# Reading an interface: a minibinder for a DUF3081 protein

A tyrosine stands out on an accessible strand of the target, a DUF3081 domain-containing protein from Gammaproteobacteria. Along this strand, hydrophobic side chains alternate with aspartates.

The target sequence is: MIDVVNIKTALNAFHVIREKGEKTSTGYVYKGITADTDFDGYTIYLKADYVTLTIYFHNKFDVDYANMKELTMFLEKLLSITKS

The starting binder, 94 residues long, is: QRLANFRADIELPPRDALRVARRVSEFARSRGAAIRQRLSGSADDDGDGDAIVTARFRLVMSALDLHTLELDLEDDILAGLDASFDIRRERAAR

The two are predicted to dock like this:
Amino acid sequence: MIDVVNIKTALNAFHVIREKGEKTSTGYVYKGITADTDFDGYTIYLKADYVTLTIYFHNKFDVDYANMKELTMFLEKLLSITKS
Amino acid sequence: QRLANFRADIELPPRDALRVARRVSEFARSRGAAIRQRLSGSADDDGDGDAIVTARFRLVMSALDLHTLELDLEDDILAGLDASFDIRRERAAR
């Protein structure tokens, strides 16, 4: 069971999505997760339909989510992606 | 009962933050209350400090329901933690 928001897992997933994903106008998309950055590259976004994880410098993050089911599924997907 | 918009923030260790988020979400669902949620945190990568997560809840519920939720959590999950909610009433219609 997922019991924390794991930033190392999220960063690893980000790299996999950029490596294996399809480039679009909004970033790279892989297995339903969009990986994007802001203009200067300091802010990293990982987005699904109902969850946005934002990662800042110094390992700070925000996650906005519609409900706990969506958050849990999102975090499980990120972990799954890191194992691909 | 009259509904209001509340913001309730609490700083917790990462595992406790998810536990509280689950309990707040369940309480809101059981009362039919609208809820929006955000977790914000930082990982401590120097190895000797604890990561802290701020859980923010925006809730549309009565003050009585909010006080009930707060007391239930303080008697249960938050017992033994040095943590408490910072609660503010917000204006409607944003």
């Amino acid at each position: 069971m997922i019991d924390v928001v794991n930033i190392k897992t999220a960063l690893n997933a980000f790299h996999v999505i950029r490596e294996k994903g399809e480039k679009t106008s909004t970033g790279y998309v892989y297995k339903g997760i969009t990986a994007d950055t802001d203009f200067d590259g300091y802010t990293i976004y990982l987005k699904a339909d109902y969850v946005t994880l934002t990662i800042y410098f110094h390992n700070k993050f925000d996650v906005d989510y519609a409900n706990m089911k969506e958050l849990t599924m999102f975090l499980e997907k990120l972990l799954s992606i890191t194992k691909s | 009962q009259r509904l209001a918009n509340f913001r309730a923030d609490i700083e917790l260790p990462p595992r406790d933050a998810l536990r509280v988020a689950r309990r707040v979400s369940e309480f809101a669902r059981s009362r039919g209350a609208a809820i929006r949620q955000r977790l914000s945190g930082s990982a401590d990568d120097d190895g000797d400090g604890d990561a802290i997560v701020t859980a923010r809840f925006r809730l549309v519920m009565s003050a009585l329901d909010l006080h009930t939720l707060e007391l239930d959590l303080e008697d249960d999950i938050l017992a033994g933690l040095d943590a408490s909610f910072d609660i503010r009433r917000e204006r409607a219609a944003r």

All structures and binding outcomes here come from computation, and none has been measured.

The binder's second strand pairs with the target strand carrying that tyrosine, Tyr65, while its first helix meets the target's N-terminus. Each candidate is made from the best design so far, the parent, and compared with it. Residues belong to the binder unless assigned to the target.

## 1. P14D+R22K+R38E

In the first helix, Pro14 touches target Val4, and Arg22 reaches target Met68 and the backbone of target Ile2. Strand residue Arg38 forms salt bridges with target Asp62 and Asp64. Is P14D+R22K+R38E worth making?

Probably not; binding is predicted to fall sharply. No reliable bound arrangement emerges. Glutamate facing aspartates suggests repulsion, though the helix edits may also contribute.

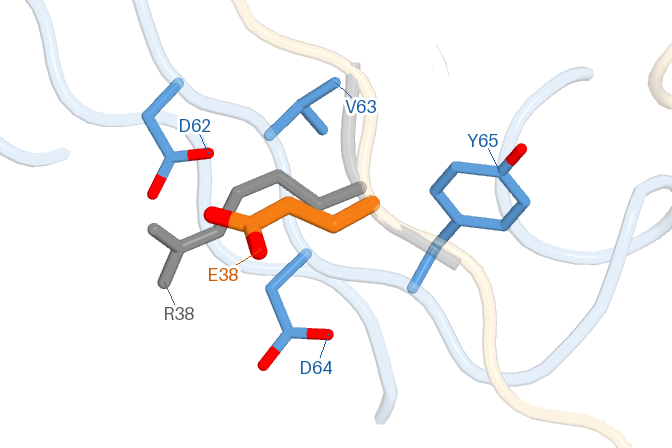
R38E beside target Asp62 and Asp64, with the old side chain gray, the new one orange and target residues blue. Here and below, any dashes link polar atoms that lie close in one sampled model; the text follows the consensus of the predictions, so the two can differ.

## 2. R38E+L39K

Next to Arg38 and its salt bridges, Leu39 rests against target Val63 and Tyr65. With R38E+L39K, does the binder hold on any differently?

Yes, its predicted hold weakens, and its placement becomes uncertain. The pair plausibly mismatches both faces of the strand, offering acid to acid and charge to a hydrophobic patch.

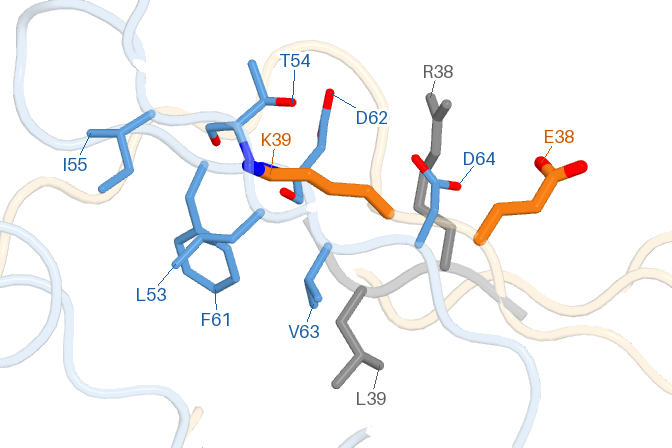
R38E+L39K laid onto the parent's pose, near target Phe61, Asp62, Val63 and Asp64.

## 3. R22I+L39F+S40A

Arg22 hydrogen-bonds to the backbone of target Ile2, Leu39 covers target Val63, and Ser40 hydrogen-bonds to target Asp62. Is binding diminished by R22I+L39F+S40A?

Yes, it is predicted to be greatly diminished, with no dependable pose. Lost side-chain hydrogen bonds or the bulk of phenylalanine could be responsible.

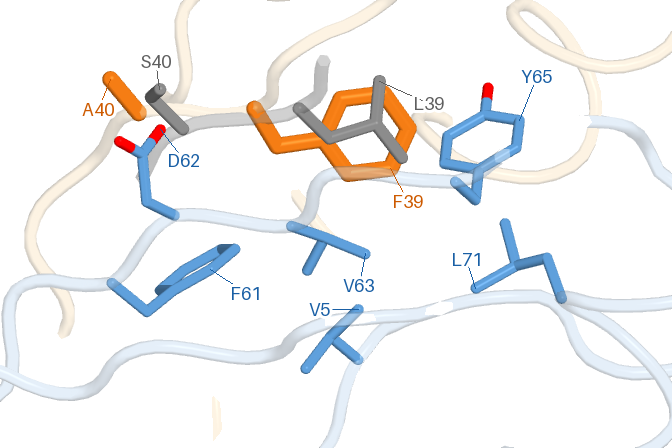
L39F and S40A near target Phe61, Asp62, Val63 and Tyr65.

## 4. L39Y

How does L39Y alone, replacing the leucine against target Val63 and Tyr65, affect the bound state?

The modelled bound state is strongly destabilised, and the binder cannot be placed with confidence. This isolated edit suggests that the patch cannot accommodate a large ring with a polar tip.

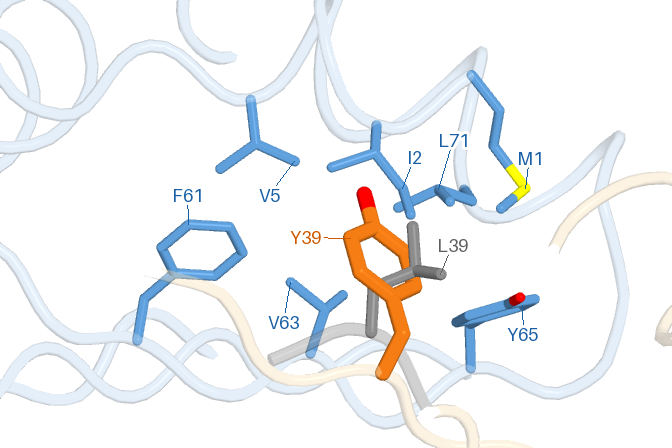
L39Y among target Val5, Phe61, Val63, Tyr65 and Leu71.

## 5. D76H

Asp76, in the second helix, makes no lasting contact with the target. Is D76H worth a try?

Probably, yes. A gain in binding is predicted, and this candidate becomes the parent. His76 makes no lasting contact either, while Pro14 loses its packing with target Val4, and Arg15 its packing and salt bridge with target Asp3. The contacts do not explain the gain.

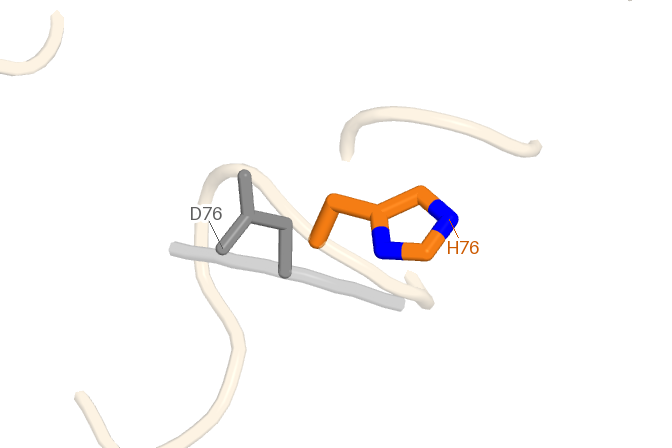
D76H, with no target residue near enough to draw.

## 6. Q37G+L39I

On the pairing strand, Gln37 hydrogen-bonds to target Tyr65 and the backbone of target Ala66, while Leu39 touches target Val63 and Tyr65. Does Q37G+L39I change the binder's hold?

Yes, it is predicted to hold on better, and both edits carry forward. Gly37 makes a backbone hydrogen bond with target Tyr65, and Ile39 adds target Phe61 to leucine's contacts. Val53 also reaches target Phe61 and Arg36 forms a salt bridge with target Asp64, although Ser40 trades its hydrogen bond for packing and some neighbouring contacts lapse. Glycine may let the strands draw closer, and branched isoleucine suits a strand, but neither edit is tested alone.

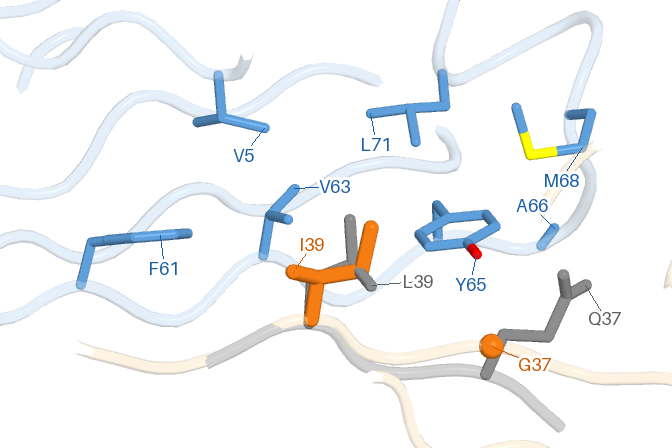
Q37G+L39I beside target Phe61, Val63, Tyr65 and Ala66.

## 7. G37K+G41S+D46Y

Gly37 and Gly41 pair through their backbones with target Tyr65 and Phe61, respectively; loop residue Asp46 has no regular partner. Does G37K+G41S+D46Y diminish binding?

Yes, a large loss is expected, and no convincing complex forms. Side chains in place of the glycines may obstruct strand pairing.

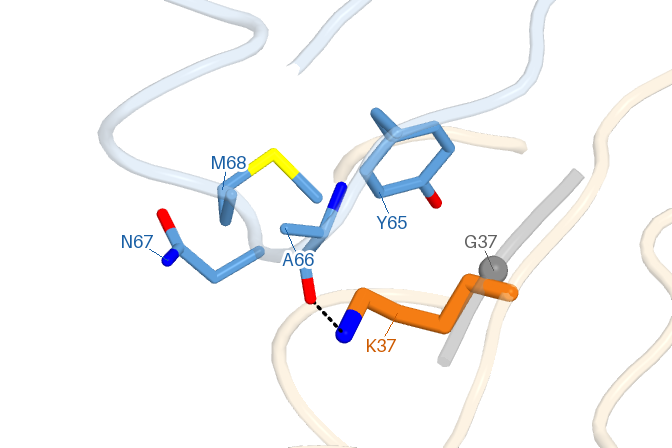
G37K near target Tyr65, Ala66, Asn67 and Met68.

## 8. R22Y

Arg22 now lies against target Met1 and Met68 and hydrogen-bonds to the backbone of target Ile2. What does R22Y do to the bound state?

It is predicted to be destabilised. Tyr22 only grazes target Met68, and a new contact between Ala43 and target Phe61 does not compensate. A rigid ring probably cannot reproduce arginine's flexible reach to the backbone.

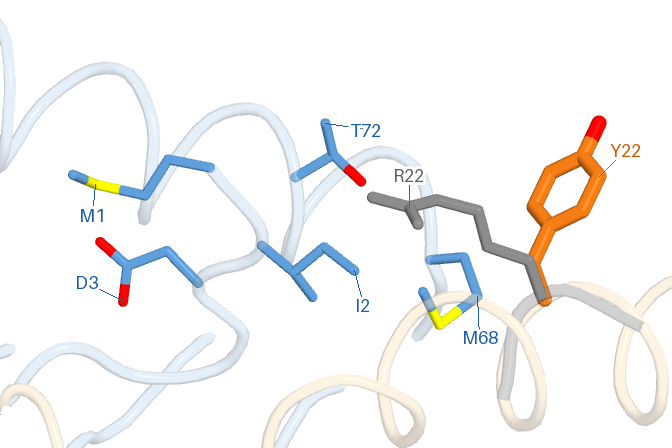
R22Y near target Met1, Ile2 and Met68.

## 9. R22W+G37H

Arg22 holds the target's N-terminus, and Gly37 pairs with target Tyr65. Is R22W+G37H worthwhile?

Probably not; predicted binding drops steeply, leaving no trustworthy pose. Tryptophan may share tyrosine's difficulty at position 22, while histidine may crowd the strand.

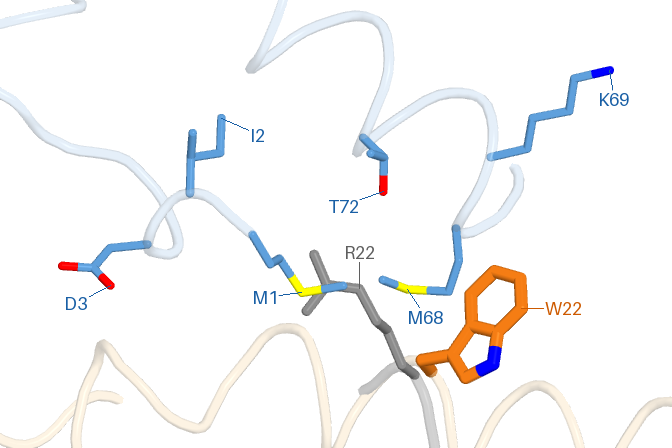
R22W near target Met1, Ile2, Met68 and Thr72.

## 10. L18Q+R38Q+S42P

Helix residue Leu18 nestles against target Ile2, Asp3 and Val4. Arg38 pairs with target Asp62, and Ser42 skims target Lys60 and its neighbours. Does the binder hold differently with L18Q+R38Q+S42P?

Yes, it is predicted to lose much of its hold, and its position is unresolved. Each edit has a plausible cost: less hydrophobic packing, a missing charge, or a proline disturbing the strand.

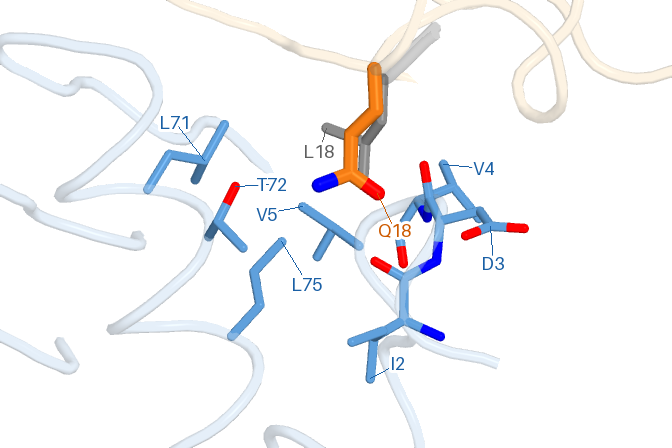
L18Q among target Ile2, Asp3, Val4, Val5 and Leu75.

## 11. R15W+R38M+A43K

Arg15 brushes target Asp3, Arg38 forms a salt bridge with target Asp62, and loop residue Ala43 bonds to the backbone of target Asn59. Is binding reduced in R15W+R38M+A43K?

Yes, a reduction is predicted. Trp15 stays marginal, and Lys43 adds contact with target Ile7, while Val53 leaves target Phe61. Met38 touches the target aspartates but cannot complement their charge, which likely contributes to the loss.

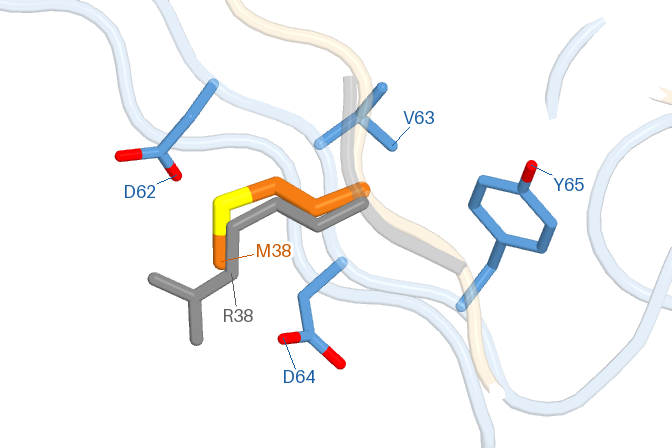
R38M beside target Asp62 and Asp64.

## 12. I35L+A43M+D75N

Strand residue Ile35 lightly touches target Ala66, Ala43 pairs with target Asn59, and Asp75 in the second helix has no steady partner. How does the bound state respond to I35L+A43M+D75N?

It is predicted to be stabilised, making this the parent. The edited positions keep much the same contacts, but Leu18 gains target Leu75 and Arg38 again lies against target Asp64. A subtle settling of the interface is possible, with no single edit identifiable as the cause.

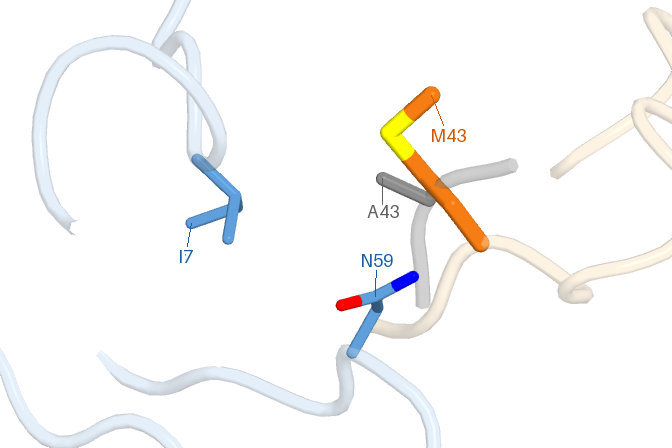
A43M near target Ile7 and Asn59.

## 13. L35H+G41Y+F57W

Leu35 grazes target Ala66, Gly41 pairs with target Phe61, and Phe57 in the third strand just reaches target Tyr65. Would L35H+G41Y+F57W pay off?

Probably not; binding is predicted to fall a long way, with no clear docking arrangement. As with serine earlier, a side chain at position 41 may lack room, though other edits accompany both changes.

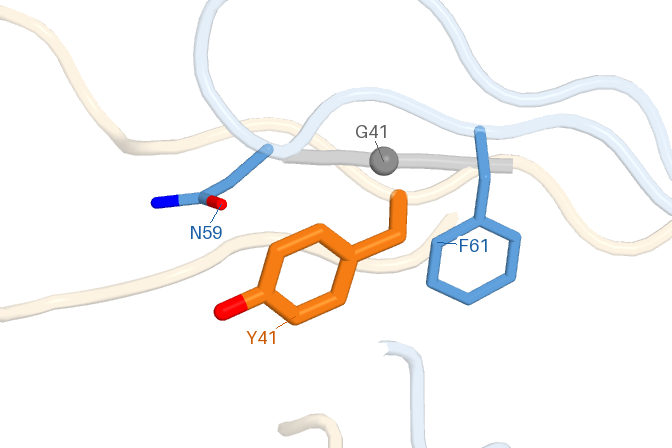
G41Y beside target Asn59 and Phe61.

## 14. P14A+D45E+D46E

Pro14 only skims target Asp3 and Val4. In the loop, Asp45 brushes target Asn59 and Asp46 has no lasting contact. Does P14A+D45E+D46E alter the hold?

Yes, the modelled hold improves, and these edits join the parent. None of the new residues touches the target consistently, so direct contacts leave the gain unexplained.

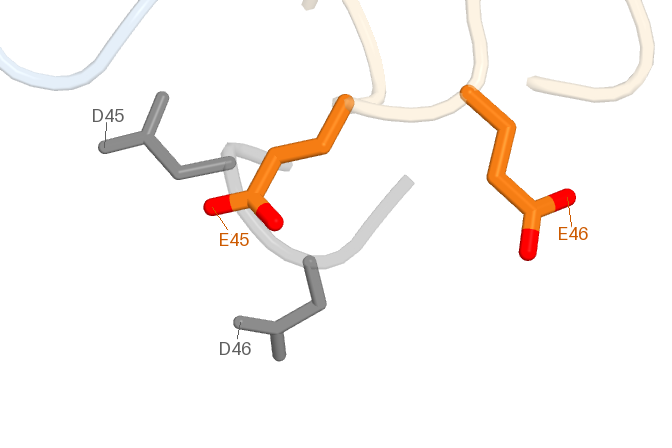
D45E and D46E, with the old binder laid onto the new pose and no target residue near enough to draw.

## 15. L18D+R22I+R38K

Leu18 sits among target Ile2 through Val5 and Leu75, Arg22 bonds to target Ile2, and Arg38 bridges target Asp62 and Asp64. Is binding diminished with L18D+R22I+R38K?

Yes, severely, according to the prediction. Asp18 hydrogen-bonds to the target's N-terminal backbone but brings its negative charge close to target Asp3. Ile22 retains only target Met68, and Lys38 keeps a salt bridge only to target Asp62. Repulsion and lost contacts probably outweigh the new bonds.

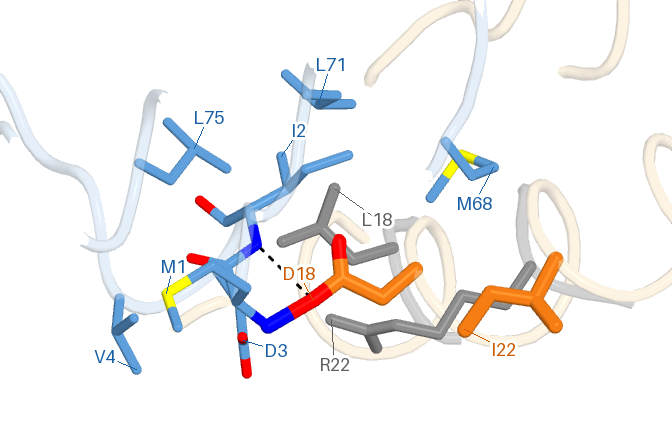
L18D and R22I near target Met1, Ile2, Asp3 and Met68.

## 16. S25Y+S40Y+S42L

Helix residue Ser25 touches target Met68, Ser40 touches target Asp62, and Ser42 grazes target Lys60. What is the impact of S25Y+S40Y+S42L on the bound state?

The computed complex is greatly destabilised. The larger residues all find contacts, with Tyr25 adding target Asn67. However, Arg22 loses its bond to target Ile2, and Arg38 its salt bridge to target Asp64, which Arg36 picks up. The added bulk may shift the binder out of its better fit.

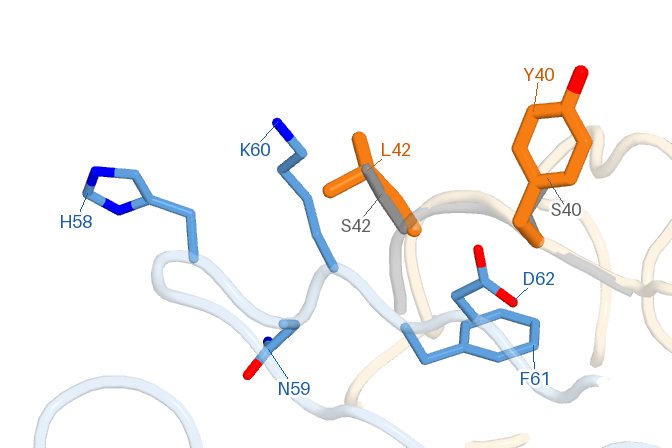
S40Y and S42L beside target Lys60, Phe61 and Asp62.

## 17. G37K+R38S+M43A

Gly37 pairs with target Tyr65, Arg38 engages the target aspartates, and Met43 now touches target Ile7 as well as Asn59. Is G37K+R38S+M43A worth adopting?

Probably not; a large fall in binding is predicted. Lys37 and Ala43 preserve the backbone bonds, but Ser38 scarcely reaches the target, and the first helix sheds contacts with target Val5 and Met68. Missing salt bridges and bulk at position 37 are both plausible causes.

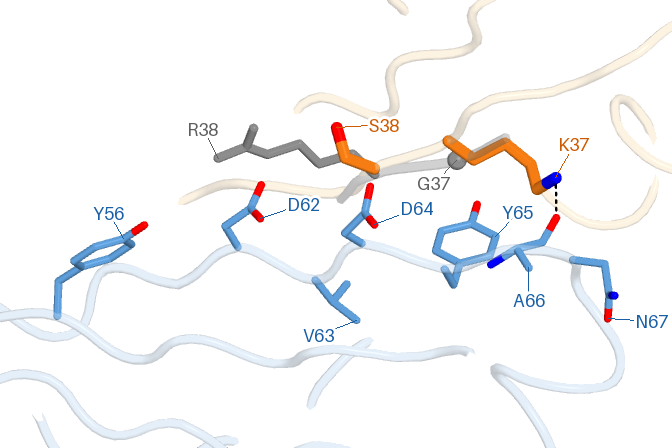
G37K and R38S near target Asp62, Asp64, Tyr65 and Ala66.

## 18. G37M+I39L+M43S

Gly37 bonds to target Tyr65, Ile39 spans target Phe61, Val63 and Tyr65, and Met43 meets target Ile7. Does G37M+I39L+M43S hold the target any differently?

Yes, its predicted grip is far weaker. Met37 lies against target Tyr65 and Asn67, Leu39 no longer touches that tyrosine, and Ser43 keeps the loop contacts. The first helix again loses packing, suggesting that the strand edits displace it.

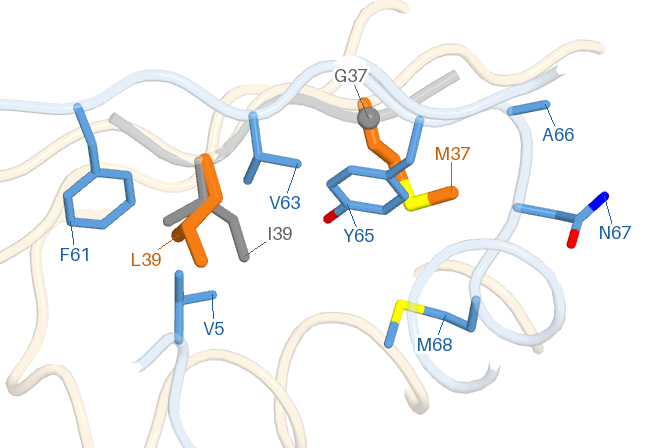
G37M and I39L near target Phe61, Val63, Tyr65 and Asn67.

## 19. G37I+S42A

Gly37 meets target Tyr65 through its backbone, and Ser42 lightly touches target Asn59 through Phe61. Does G37I+S42A diminish binding?

Yes, the predicted loss is large. Ile37 adds packing with target Tyr65, Ala42 with target Lys60, and Arg36 gains a salt bridge to target Asp64. Yet Leu18 loses target Ile2 and Val5, and Arg22 loses its hydrogen bond. A side chain at position 37 may buy local contact at the helix's expense, although that edit is never isolated.

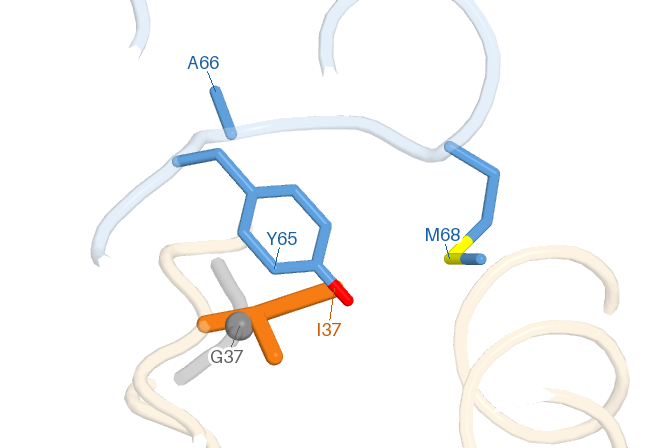
G37I beside target Tyr65, Ala66 and Met68.

## What this target wants

The best design is candidate 14, predicted to bind far better than the start, with a confidently modelled interface. It carries P14A+I35L+Q37G+L39I+A43M+D45E+D46E+D75N+D76H.

Its sequence is: QRLANFRADIELPARDALRVARRVSEFARSRGAALRGRISGSMDEEGDGDAIVTARFRLVMSALDLHTLELDLENHILAGLDASFDIRRERAAR

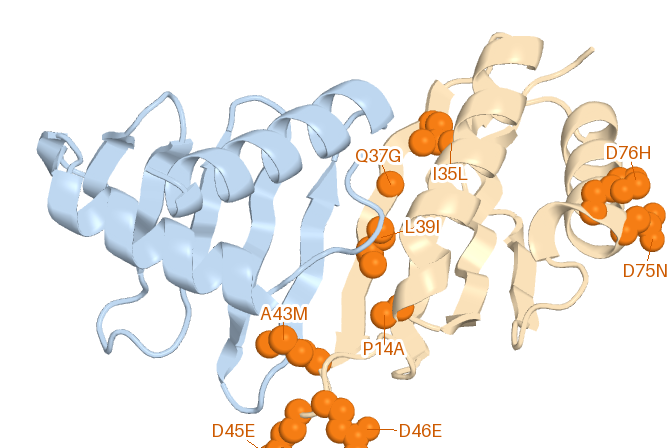
The final complex, with the target pale blue, the binder pale orange and side chains that differ from the start as orange spheres.

The predictions favor a binder that extends the target's sheet, with backbone bonds from positions 37, 39, 41 and 43 to target Tyr65, Val63, Phe61 and Asn59. Along that strand they favor glycine at 37 and 41, arginine at 38 facing target Asp62 and Asp64, and an aliphatic residue such as isoleucine at 39. Position 43 keeps its backbone bond with several different side chains.

On the first helix, they favor hydrophobic Leu18 against the target's N-terminal segment and Leu75, Arg22 reaching the backbone of target Ile2, and small Ala21 and Ser25 beside target Met68.

The clearest things to avoid are tyrosine at 22 or 39, each tested alone. Combined edits also argue against polar residues at 18, losing the positive charge at 38, and replacing either strand glycine. Above all, the predictions favor keeping strand and helix seated together, since extra contacts on one can come with losses on the other.